A nanobody against a universal stress protein

The target is a universal stress protein from Pleurocapsales, or possibly one domain of it. The modelled site spans a beta strand and the helical surface beside it.

Target sequence: MFNKILVAIDYSPGSKQVFDQALSLAKADQGNLILLHVLSIEEDDPAITPYLRQRKDHCIHVDSRIMRRANEVYDQEWFAWKQQGIRILRHFTEQAIAGGISTEFSQITGHPGSTICEFAHSCHANVIVIGRSGHSGLKEMFLGSVSNYVIHYAPCSILLVHTPVLKSTSPQSIEKQIYA

Starting nanobody: QVQLVESGGALVQPGGSLRLSCAASGFISGIDIVRWYRQAPGKEREWVAAIETGDGSTTYEDSVKGRFTISRDDARNTVYLQMNSLKPEDTAVYYCAAEVLIDDGRTDIITARIHWGQGTQVTVSS

Computed backbone of the complex, before any changes:
Amino acid sequence: MFNKILVAIDYSPGSKQVFDQALSLAKADQGNLILLHVLSIEEDDPAITPYLRQRKDHCIHVDSRIMRRANEVYDQEWFAWKQQGIRILRHFTEQAIAGGISTEFSQITGHPGSTICEFAHSCHANVIVIGRSGHSGLKEMFLGSVSNYVIHYAPCSILLVHTPVLKSTSPQSIEKQIYA
Amino acid sequence: QVQLVESGGALVQPGGSLRLSCAASGFISGIDIVRWYRQAPGKEREWVAAIETGDGSTTYEDSVKGRFTISRDDARNTVYLQMNSLKPEDTAVYYCAAEVLIDDGRTDIITARIHWGQGTQVTVSS
Repeated sequence: MFNKILVAIDYSPGSKQVFDQALSLAKADQGNLILLHVLSIEEDDPAITPYLRQRKDHCIHVDSRIMRRANEVYDQEWFAWKQQGIRILRHFTEQAIAGGISTEFSQITGHPGSTICEFAHSCHANVIVIGRSGHSGLKEMFLGSVSNYVIHYAPCSILLVHTPVLKSTSPQSIEKQIYA
Repeated sequence: QVQLVESGGALVQPGGSLRLSCAASGFISGIDIVRWYRQAPGKEREWVAAIETGDGSTTYEDSVKGRFTISRDDARNTVYLQMNSLKPEDTAVYYCAAEVLIDDGRTDIITARIHWGQGTQVTVSS
């Protein structure tokens, strides 16, 4: 029944549980996985980017050399975030291959909710597997904005995966849970 | 678009050596990593070794470290797996796989597909 499974992956430690459920579904239905990481400027920006955007909104022009240096730092941080997402996608792809499941992945910069729905349509996904909560560690009673958008606009069935609330915010703790 | 052909699989005795080849053709400029996998009868396919096309860095699964060496010949578009000190538990079909990474810088979309060779049989038996 579900032979083309789109899996939405983000930087949260809940992504491991989302992937594991998708892998289990693929094994049960002899389906294929398509892993998607949406890189959101609003959620994944380096700390410097919001500062620079605010300054552009108001009248004081920054020296071109200062702006150029700020852009170089931003580009380095953005590249690092892209590469970390690719490493996570590769990690999950290796696990799917070990489980005998055909897998490919994409990373797309854009608004997560709309990008997930548009990509599901273009790749003809039968089901979207996503986490119930986003990155913020909200108590479990609320849908995240991405999952709420996807529920309303998805072109196919949706599997919402319950992800436990993280107590730790350290990058090392998050990395341990993703790579466990 | 990417085509992979493995060769070099054979029957060998324990302690022996083999060198596997994975020749790539077609759209090879998109290959960013080549990996070797193996699958023994009744077992899941497992990763063995990887080599990145950019900086040539290599990684190995723990059970083969020190015995297997992955390398490449850019002039021939071929990746090798040198297997030394072979054990009966190394018996498997060996597959090479290429991750083809297409980065369309204009649209900020990166897509990866995994292309597989047909596999080559390695048997370690007395």

Structures and outcomes alike are computed, and none has been confirmed by experiment. Numbering runs sequentially along each chain and follows no antibody scheme. Target residues are labelled as such; all others belong to the binder. Each step modifies the best design so far.

Glu99 in CDR3 forms a salt bridge with target Arg90 and touches target Phe105, while Ala112 rests against that phenylalanine and bonds to its backbone. Does p.Glu99Gln/p.Ala112Arg give the target a stronger partner? No, a far weaker one is predicted. No reliable binding arrangement emerges; lost charge pairing or crowding by arginine could be responsible.

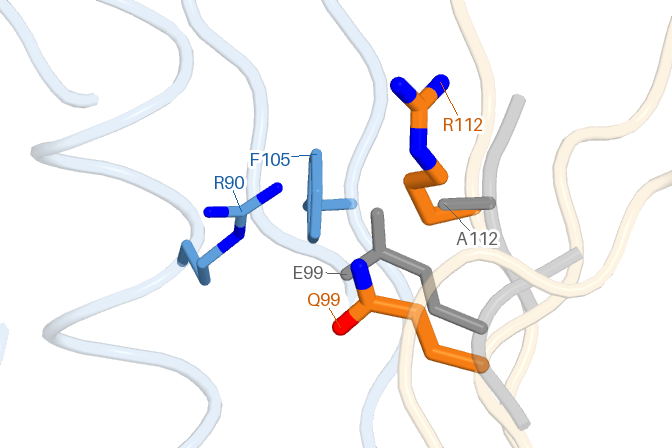
The p.Glu99Gln/p.Ala112Arg changes near target Arg90 and Phe105, with old side chains gray, new ones orange and target residues blue. Dashes in these pictures mark polar contacts in a single prediction; the text follows the consensus of the predictions, so the two can differ.

In CDR1, Ile33 lies against target Arg90, and Arg35 forms a salt bridge with target Glu94. Would you estimate that p.Ile33Gln/p.Arg35Tyr improves, impairs or maintains binding? It likely impairs it severely. The new contacts are uncertain, though tyrosine cannot supply arginine's charge and glutamine offers less nonpolar surface than isoleucine.

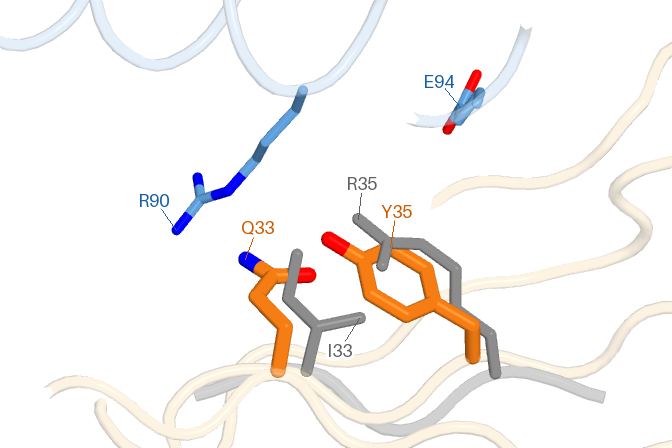
The p.Ile33Gln/p.Arg35Tyr changes beside target Arg90 and Glu94.

Ile110 in CDR3 touches target Ile86 and shares a backbone hydrogen bond with target Gln107, while Arg35 pairs with target Glu94. Is p.Arg35His/p.Ile110Thr likely to strengthen binding? No, it probably weakens it greatly. The binder cannot be placed with confidence, perhaps because both a salt bridge and hydrophobic packing suffer.

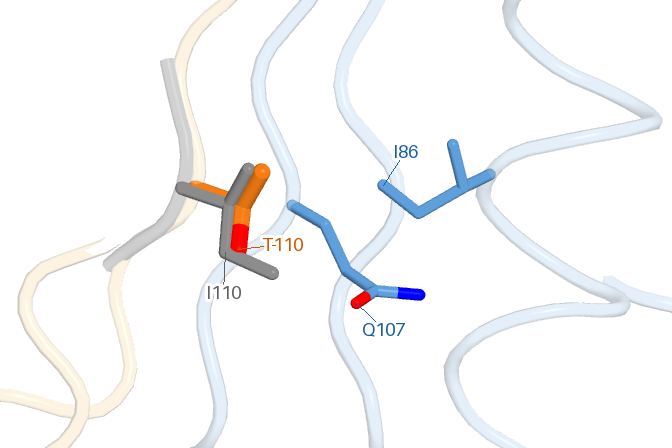
The p.Ile110Thr change with target Ile86 and Gln107.

Asp108 touches target Thr109 and bonds to its backbone, while Arg35 and Arg113 pair with target Glu94 and Glu104, respectively. Does p.Arg35Tyr/p.Asp108Arg/p.Arg113Asn make the binder stickier? No, it is predicted to be much less sticky. Without a dependable structure, the removal of positive partners from those glutamates is only a plausible cause.

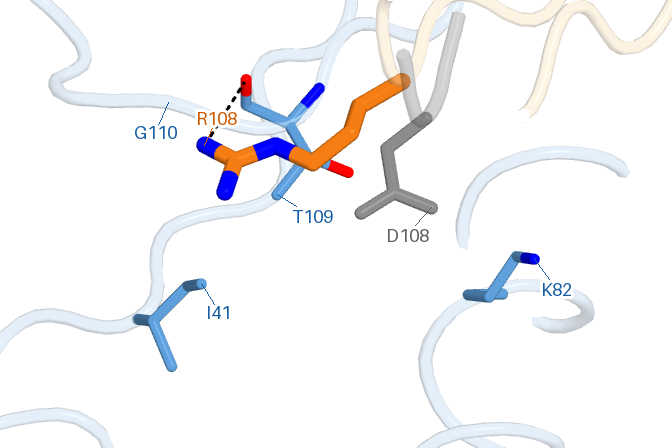
The p.Asp108Arg change near target Ile41, Lys82, Thr109 and Gly110.

Thr111 hydrogen-bonds to target Ser106, while Ile33 and Ala112 lean on target Arg90 and Phe105, respectively. Does p.Ile33Trp/p.Thr111Ile/p.Ala112Lys damage the interface? Yes, binding likely suffers badly. The geometry is unresolved, but isoleucine lacks threonine's hydroxyl, and the larger tryptophan and lysine may not fit.

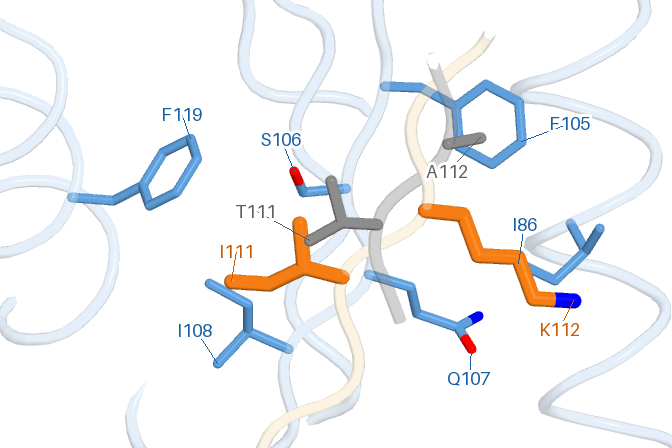
The p.Thr111Ile/p.Ala112Lys changes among target residues including Phe105, Ser106 and Gln107.

Thr111 bonds to target Ser106, and Arg113 forms a salt bridge with target Glu104 on the same strand. Does p.Thr111Ser/p.Arg113Tyr strengthen, weaken or preserve binding? It weakens it, by this estimate, and no trustworthy arrangement results. Serine keeps a hydroxyl, making the lost charge a tempting explanation, but neither change is tested alone.

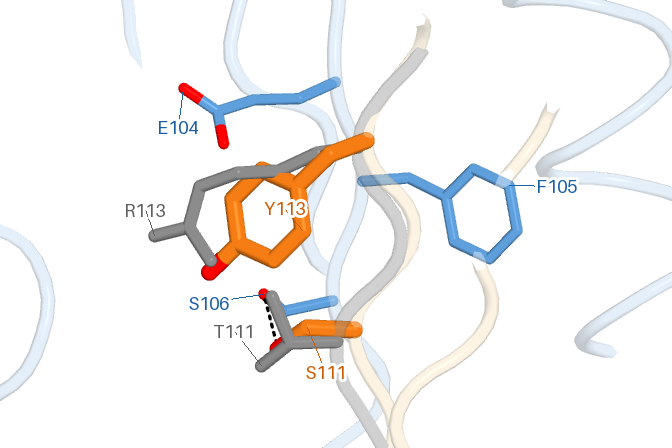
The p.Thr111Ser/p.Arg113Tyr changes opposite target Glu104, Phe105 and Ser106.

Glu99 contacts target Arg90 and Phe105, and Thr111 bonds to target Ser106. Does p.Glu99Gln/p.Thr111His give the target a stronger partner than the best design so far? No, a much weaker one is expected. The contacts cannot be read reliably; either neutralizing the glutamate or putting a ring in threonine's place could be costly.

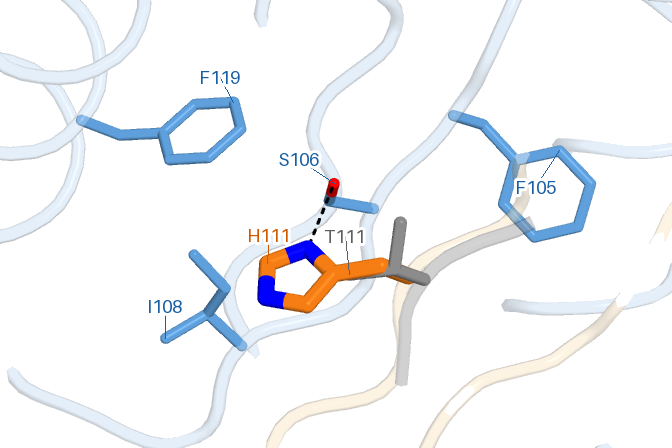
The p.Thr111His change with target Phe105, Ser106, Ile108 and Phe119.

Thr53 in CDR2 has no consistent target contact, while Asp108 touches and backbone-bonds to target Thr109. Would p.Thr53Leu/p.Asp108Gly improve, impair or maintain binding? It likely maintains it, and the starting nanobody remains the best design so far. Leu53 finds no steady partner, Gly108 keeps the backbone bond without the packing, and Ile33 loses contact with target Arg90. The Asp108 side chain appears dispensable.

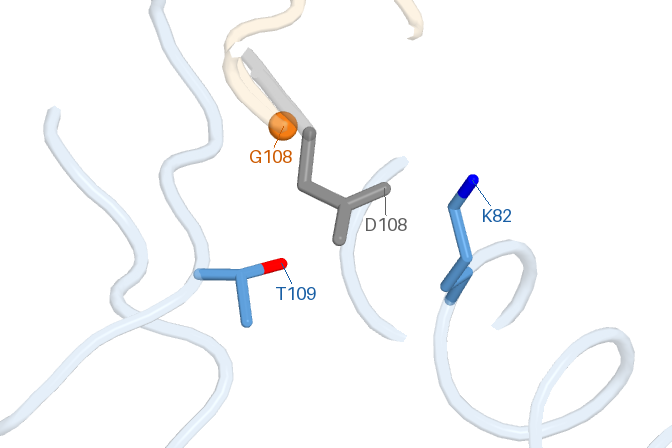
The p.Asp108Gly change near target Lys82 and Thr109.

Asp108 and Ile110 bond to the backbone of target Thr109 and Gln107, respectively, and Ile110 also meets target Ile86. Is p.Asp108Gln/p.Ile110Asn likely to strengthen binding? No, it probably weakens it sharply. No convincing complex is modelled. Polar asparagine may be a poor neighbor for target Ile86, although the glutamine could also contribute.

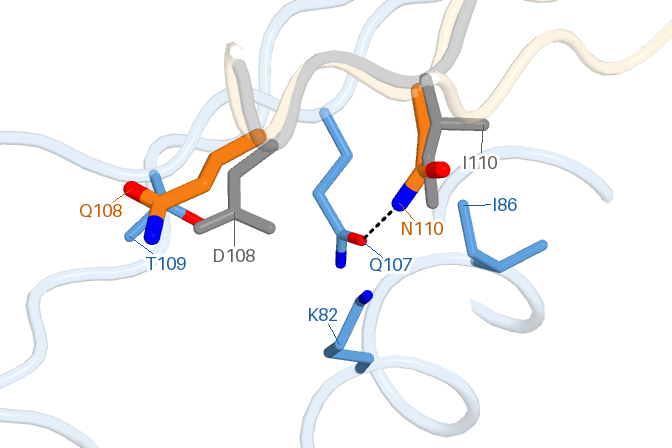
The p.Asp108Gln/p.Ile110Asn changes with target Lys82, Ile86, Gln107 and Thr109.

Asp108 and Ala112 meet target Thr109 and Phe105, respectively, through both packing and backbone bonds. Does p.Asp108Gly/p.Ala112Gly make the binder stickier? Yes, it is predicted to be stickier, and both changes are carried forward. The glycines give up the packing but retain the bonds, and may let CDR3 settle more comfortably along the strand. The earlier neutral step containing Gly108 hints that Gly112 matters, without isolating it.

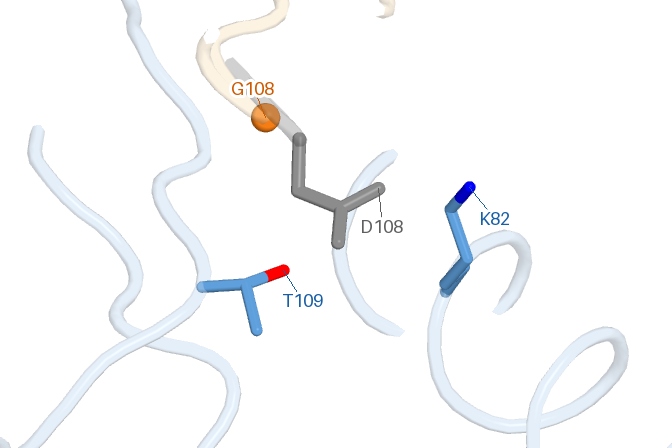
The p.Asp108Gly change beside target Lys82 and Thr109.

Asp32 in CDR1 forms a salt bridge with target Arg90, while Thr107 in CDR3 has no lasting contact. Does p.Asp32Gly/p.Thr107Val damage the interface? No, it likely benefits binding, and this becomes the best design so far. Neither new residue engages the target steadily and a salt bridge is gone, so the contacts do not explain the gain.

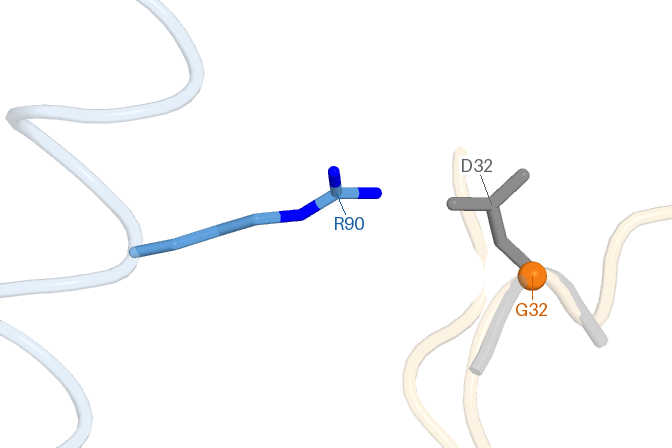
The p.Asp32Gly change near target Arg90.

Arg35 still pairs with target Glu94, and Ile110 contacts target Ile86 and Gln107. By your best estimate, does p.Arg35Gly/p.Ile110Leu strengthen, weaken or preserve binding? It weakens it, according to the prediction. Leu110 keeps isoleucine's contacts, but Gly35 holds none. Elsewhere, Glu44 reaches target Ala98, while Ile114 leaves target Thr93 and Ile97. Losing the salt bridge may let the binder shift on the helix.

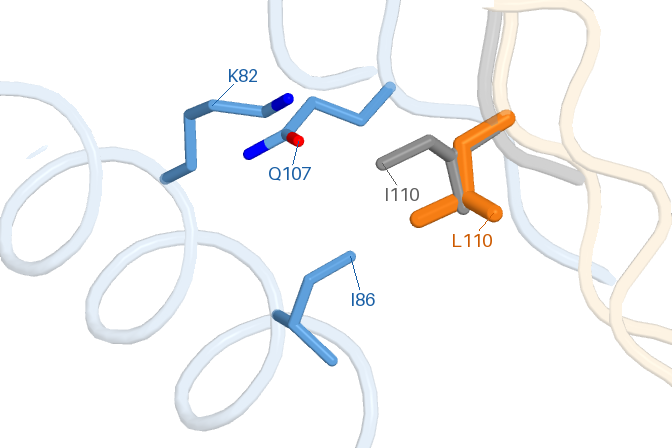
The p.Ile110Leu change with target Lys82, Ile86 and Gln107.

Thr111 bonds to target Ser106, and Ile114 sits against target Thr93 and Ile97. Does p.Thr111Tyr/p.Ile114Phe give the target a stronger partner? No, the modelled partner is far weaker. Phe114 keeps those contacts and adds target Phe105, but Tyr111 loses the hydrogen bond and only grazes target Phe105 and Ser106. The added bulk may disturb the pairing along the strand.

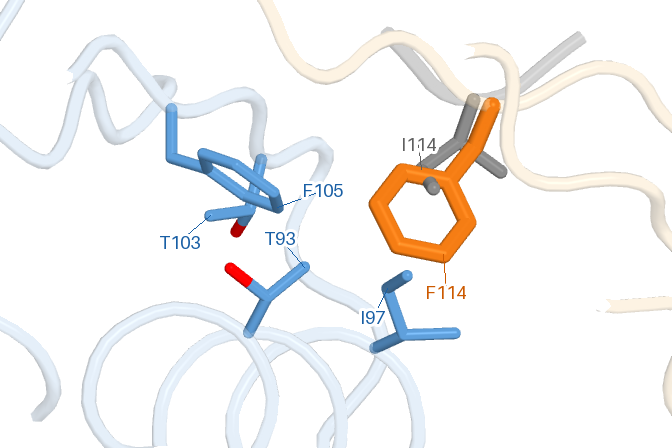
The p.Ile114Phe change among target Thr93, Ile97, Thr103 and Phe105.

Gly32 and Thr53 lack steady contacts, while Ile109 rests on target Ile108. Would you expect p.Gly32Glu/p.Thr53Leu/p.Ile109Arg to improve, impair or maintain binding? It likely improves it, and all three changes are kept. Arg109 lies against target Ile108 and Phe119, Glu32 just brushes target Arg90, and Leu53 has no regular partner. Arginine's long chain and flat, charged tip suit an aromatic neighbor, which may help, though its contribution is not isolated.

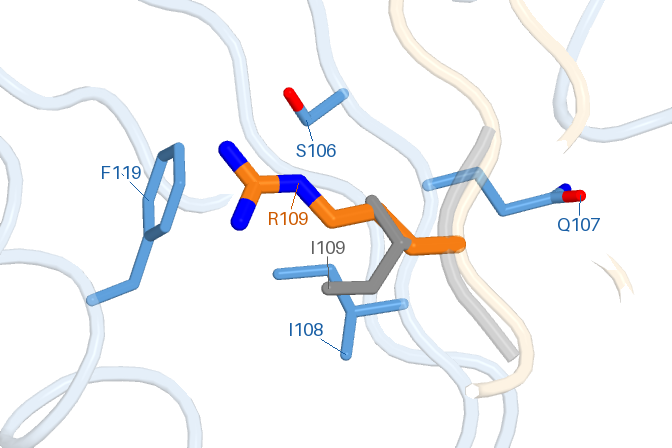
The p.Ile109Arg change with target Ser106, Gln107, Ile108 and Phe119.

Glu32 now skims target Arg90, Arg109 spans target Ile108 and Phe119, and Ile114 touches target Thr93. Is p.Glu32Asp/p.Arg109Ala/p.Ile114Thr likely to strengthen binding? No, it probably weakens it greatly. Asp32 gains a salt bridge with target Arg90, but Ala109 scarcely reaches target Gln107 and Ile108, and Thr114 contacts target Ile97 instead. Reduced packing may outweigh the restored charge pair.

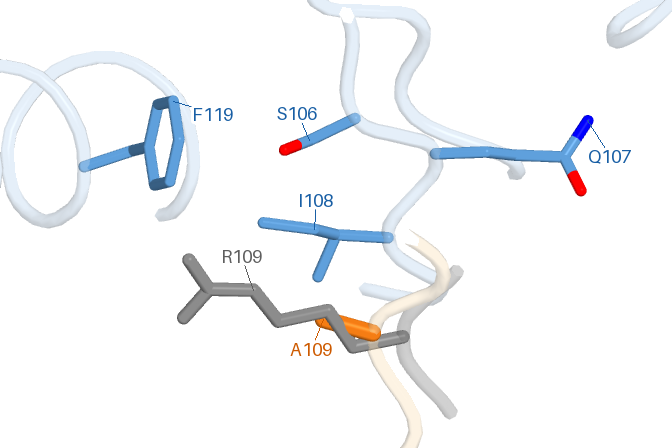
The p.Arg109Ala change near target Ser106, Gln107, Ile108 and Phe119.

Glu99 pairs with target Arg90 and touches target Phe105, while Gly108 hydrogen-bonds to target Thr109. Does p.Glu99Gln/p.Gly108Asn make the binder stickier? No, it is computed to be far less sticky. Asn108 keeps the bond between backbones and adds packing, but Gln99 makes only faint contact with target Arg90, Thr93 and Phe105. Every step containing Gln99 fares much worse, suggesting that the charge matters, although other changes always accompany it.

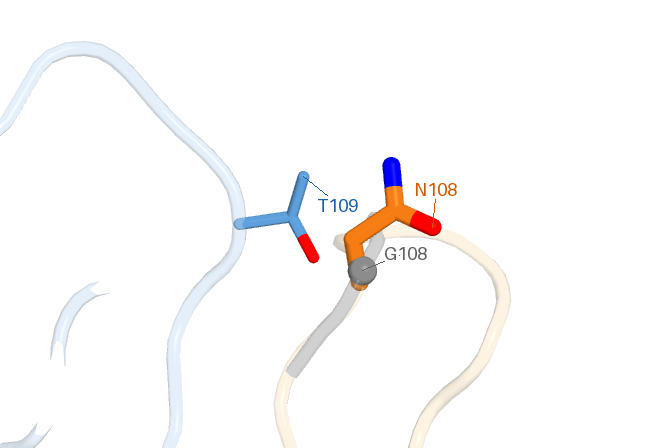
The p.Gly108Asn change beside target Thr109.

Arg109 lies across target Ile108 and Phe119, and Gly112 bonds to the backbone of target Phe105. Does p.Arg109Glu/p.Gly112Ala damage the interface? Yes, binding likely suffers heavily. Glu109 retains target Ile108 but loses target Phe119, while Ala112 keeps the bond and regains its packing. The lost aromatic contact, the returning methyl group or both could account for the drop.

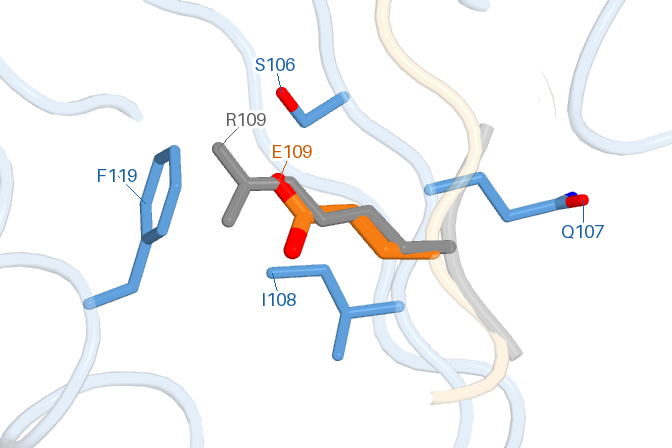
The p.Arg109Glu change with target Ser106, Gln107, Ile108 and Phe119.

Ile28 in CDR1 has no persistent contact, and Leu101 in CDR3 only grazes target Arg90. Does p.Ile28Thr/p.Leu101Met strengthen, weaken or preserve binding? It preserves it, by this estimate, and the changes are not kept. Thr28 finds no steady partner, Met101 settles against target Ile86 and Phe105, and Glu32 gains a salt bridge with target Arg90. These added contacts bring no clear predicted benefit.

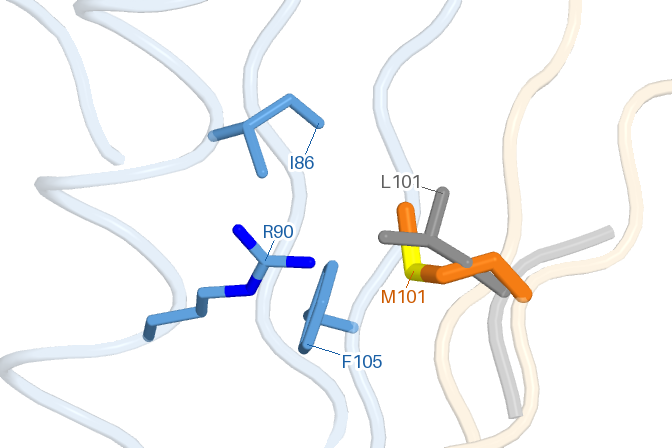
The p.Leu101Met change among target Ile86, Arg90 and Phe105.

The best design overall carries p.Asp32Glu/p.Thr53Leu/p.Thr107Val/p.Asp108Gly/p.Ile109Arg/p.Ala112Gly. Its predicted binding is far better than that of the starting nanobody, and its interface is modelled with moderate confidence.

Final sequence: QVQLVESGGALVQPGGSLRLSCAASGFISGIEIVRWYRQAPGKEREWVAAIELGDGSTTYEDSVKGRFTISRDDARNTVYLQMNSLKPEDTAVYYCAAEVLIDDGRVGRITGRIHWGQGTQVTVSS

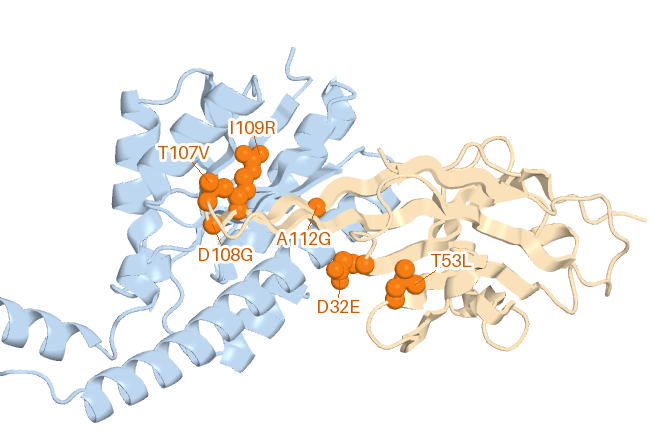
The whole final complex, with the target pale blue, the binder pale orange and side chains that differ from the start as orange spheres.

The predictions favor a CDR3 that runs along the target's strand, with binder positions 108, 110 and 112 bonding to the backbone of target Thr109, Gln107 and Phe105. Glycine suits 108 and 112, and a hydrophobic side chain at 110 suits target Ile86. Between them, the favored design has a long arginine at 109 reaching target Ile108 and Phe119, and a compact threonine at 111 bonding to target Ser106.

Around this pairing, the predictions favor complementary charges: Glu99 with target Arg90, Arg35 with target Glu94, and Arg113 with target Glu104. Nonpolar and aromatic side chains cover the helix, with Ile33 on target Arg90, Ile114 on target Thr93, and the framework's Tyr37 and Trp116, which are never varied, on target Ile97.

Because every step combines changes, these preferences remain inferences. The predictions argue against removing the charges at 35, 99 or 113, making 110 polar, shortening 109 or making it acidic, and placing bulky residues at 111 or 112. They also give little reason to pursue a salt bridge from position 32 or extra packing at 101.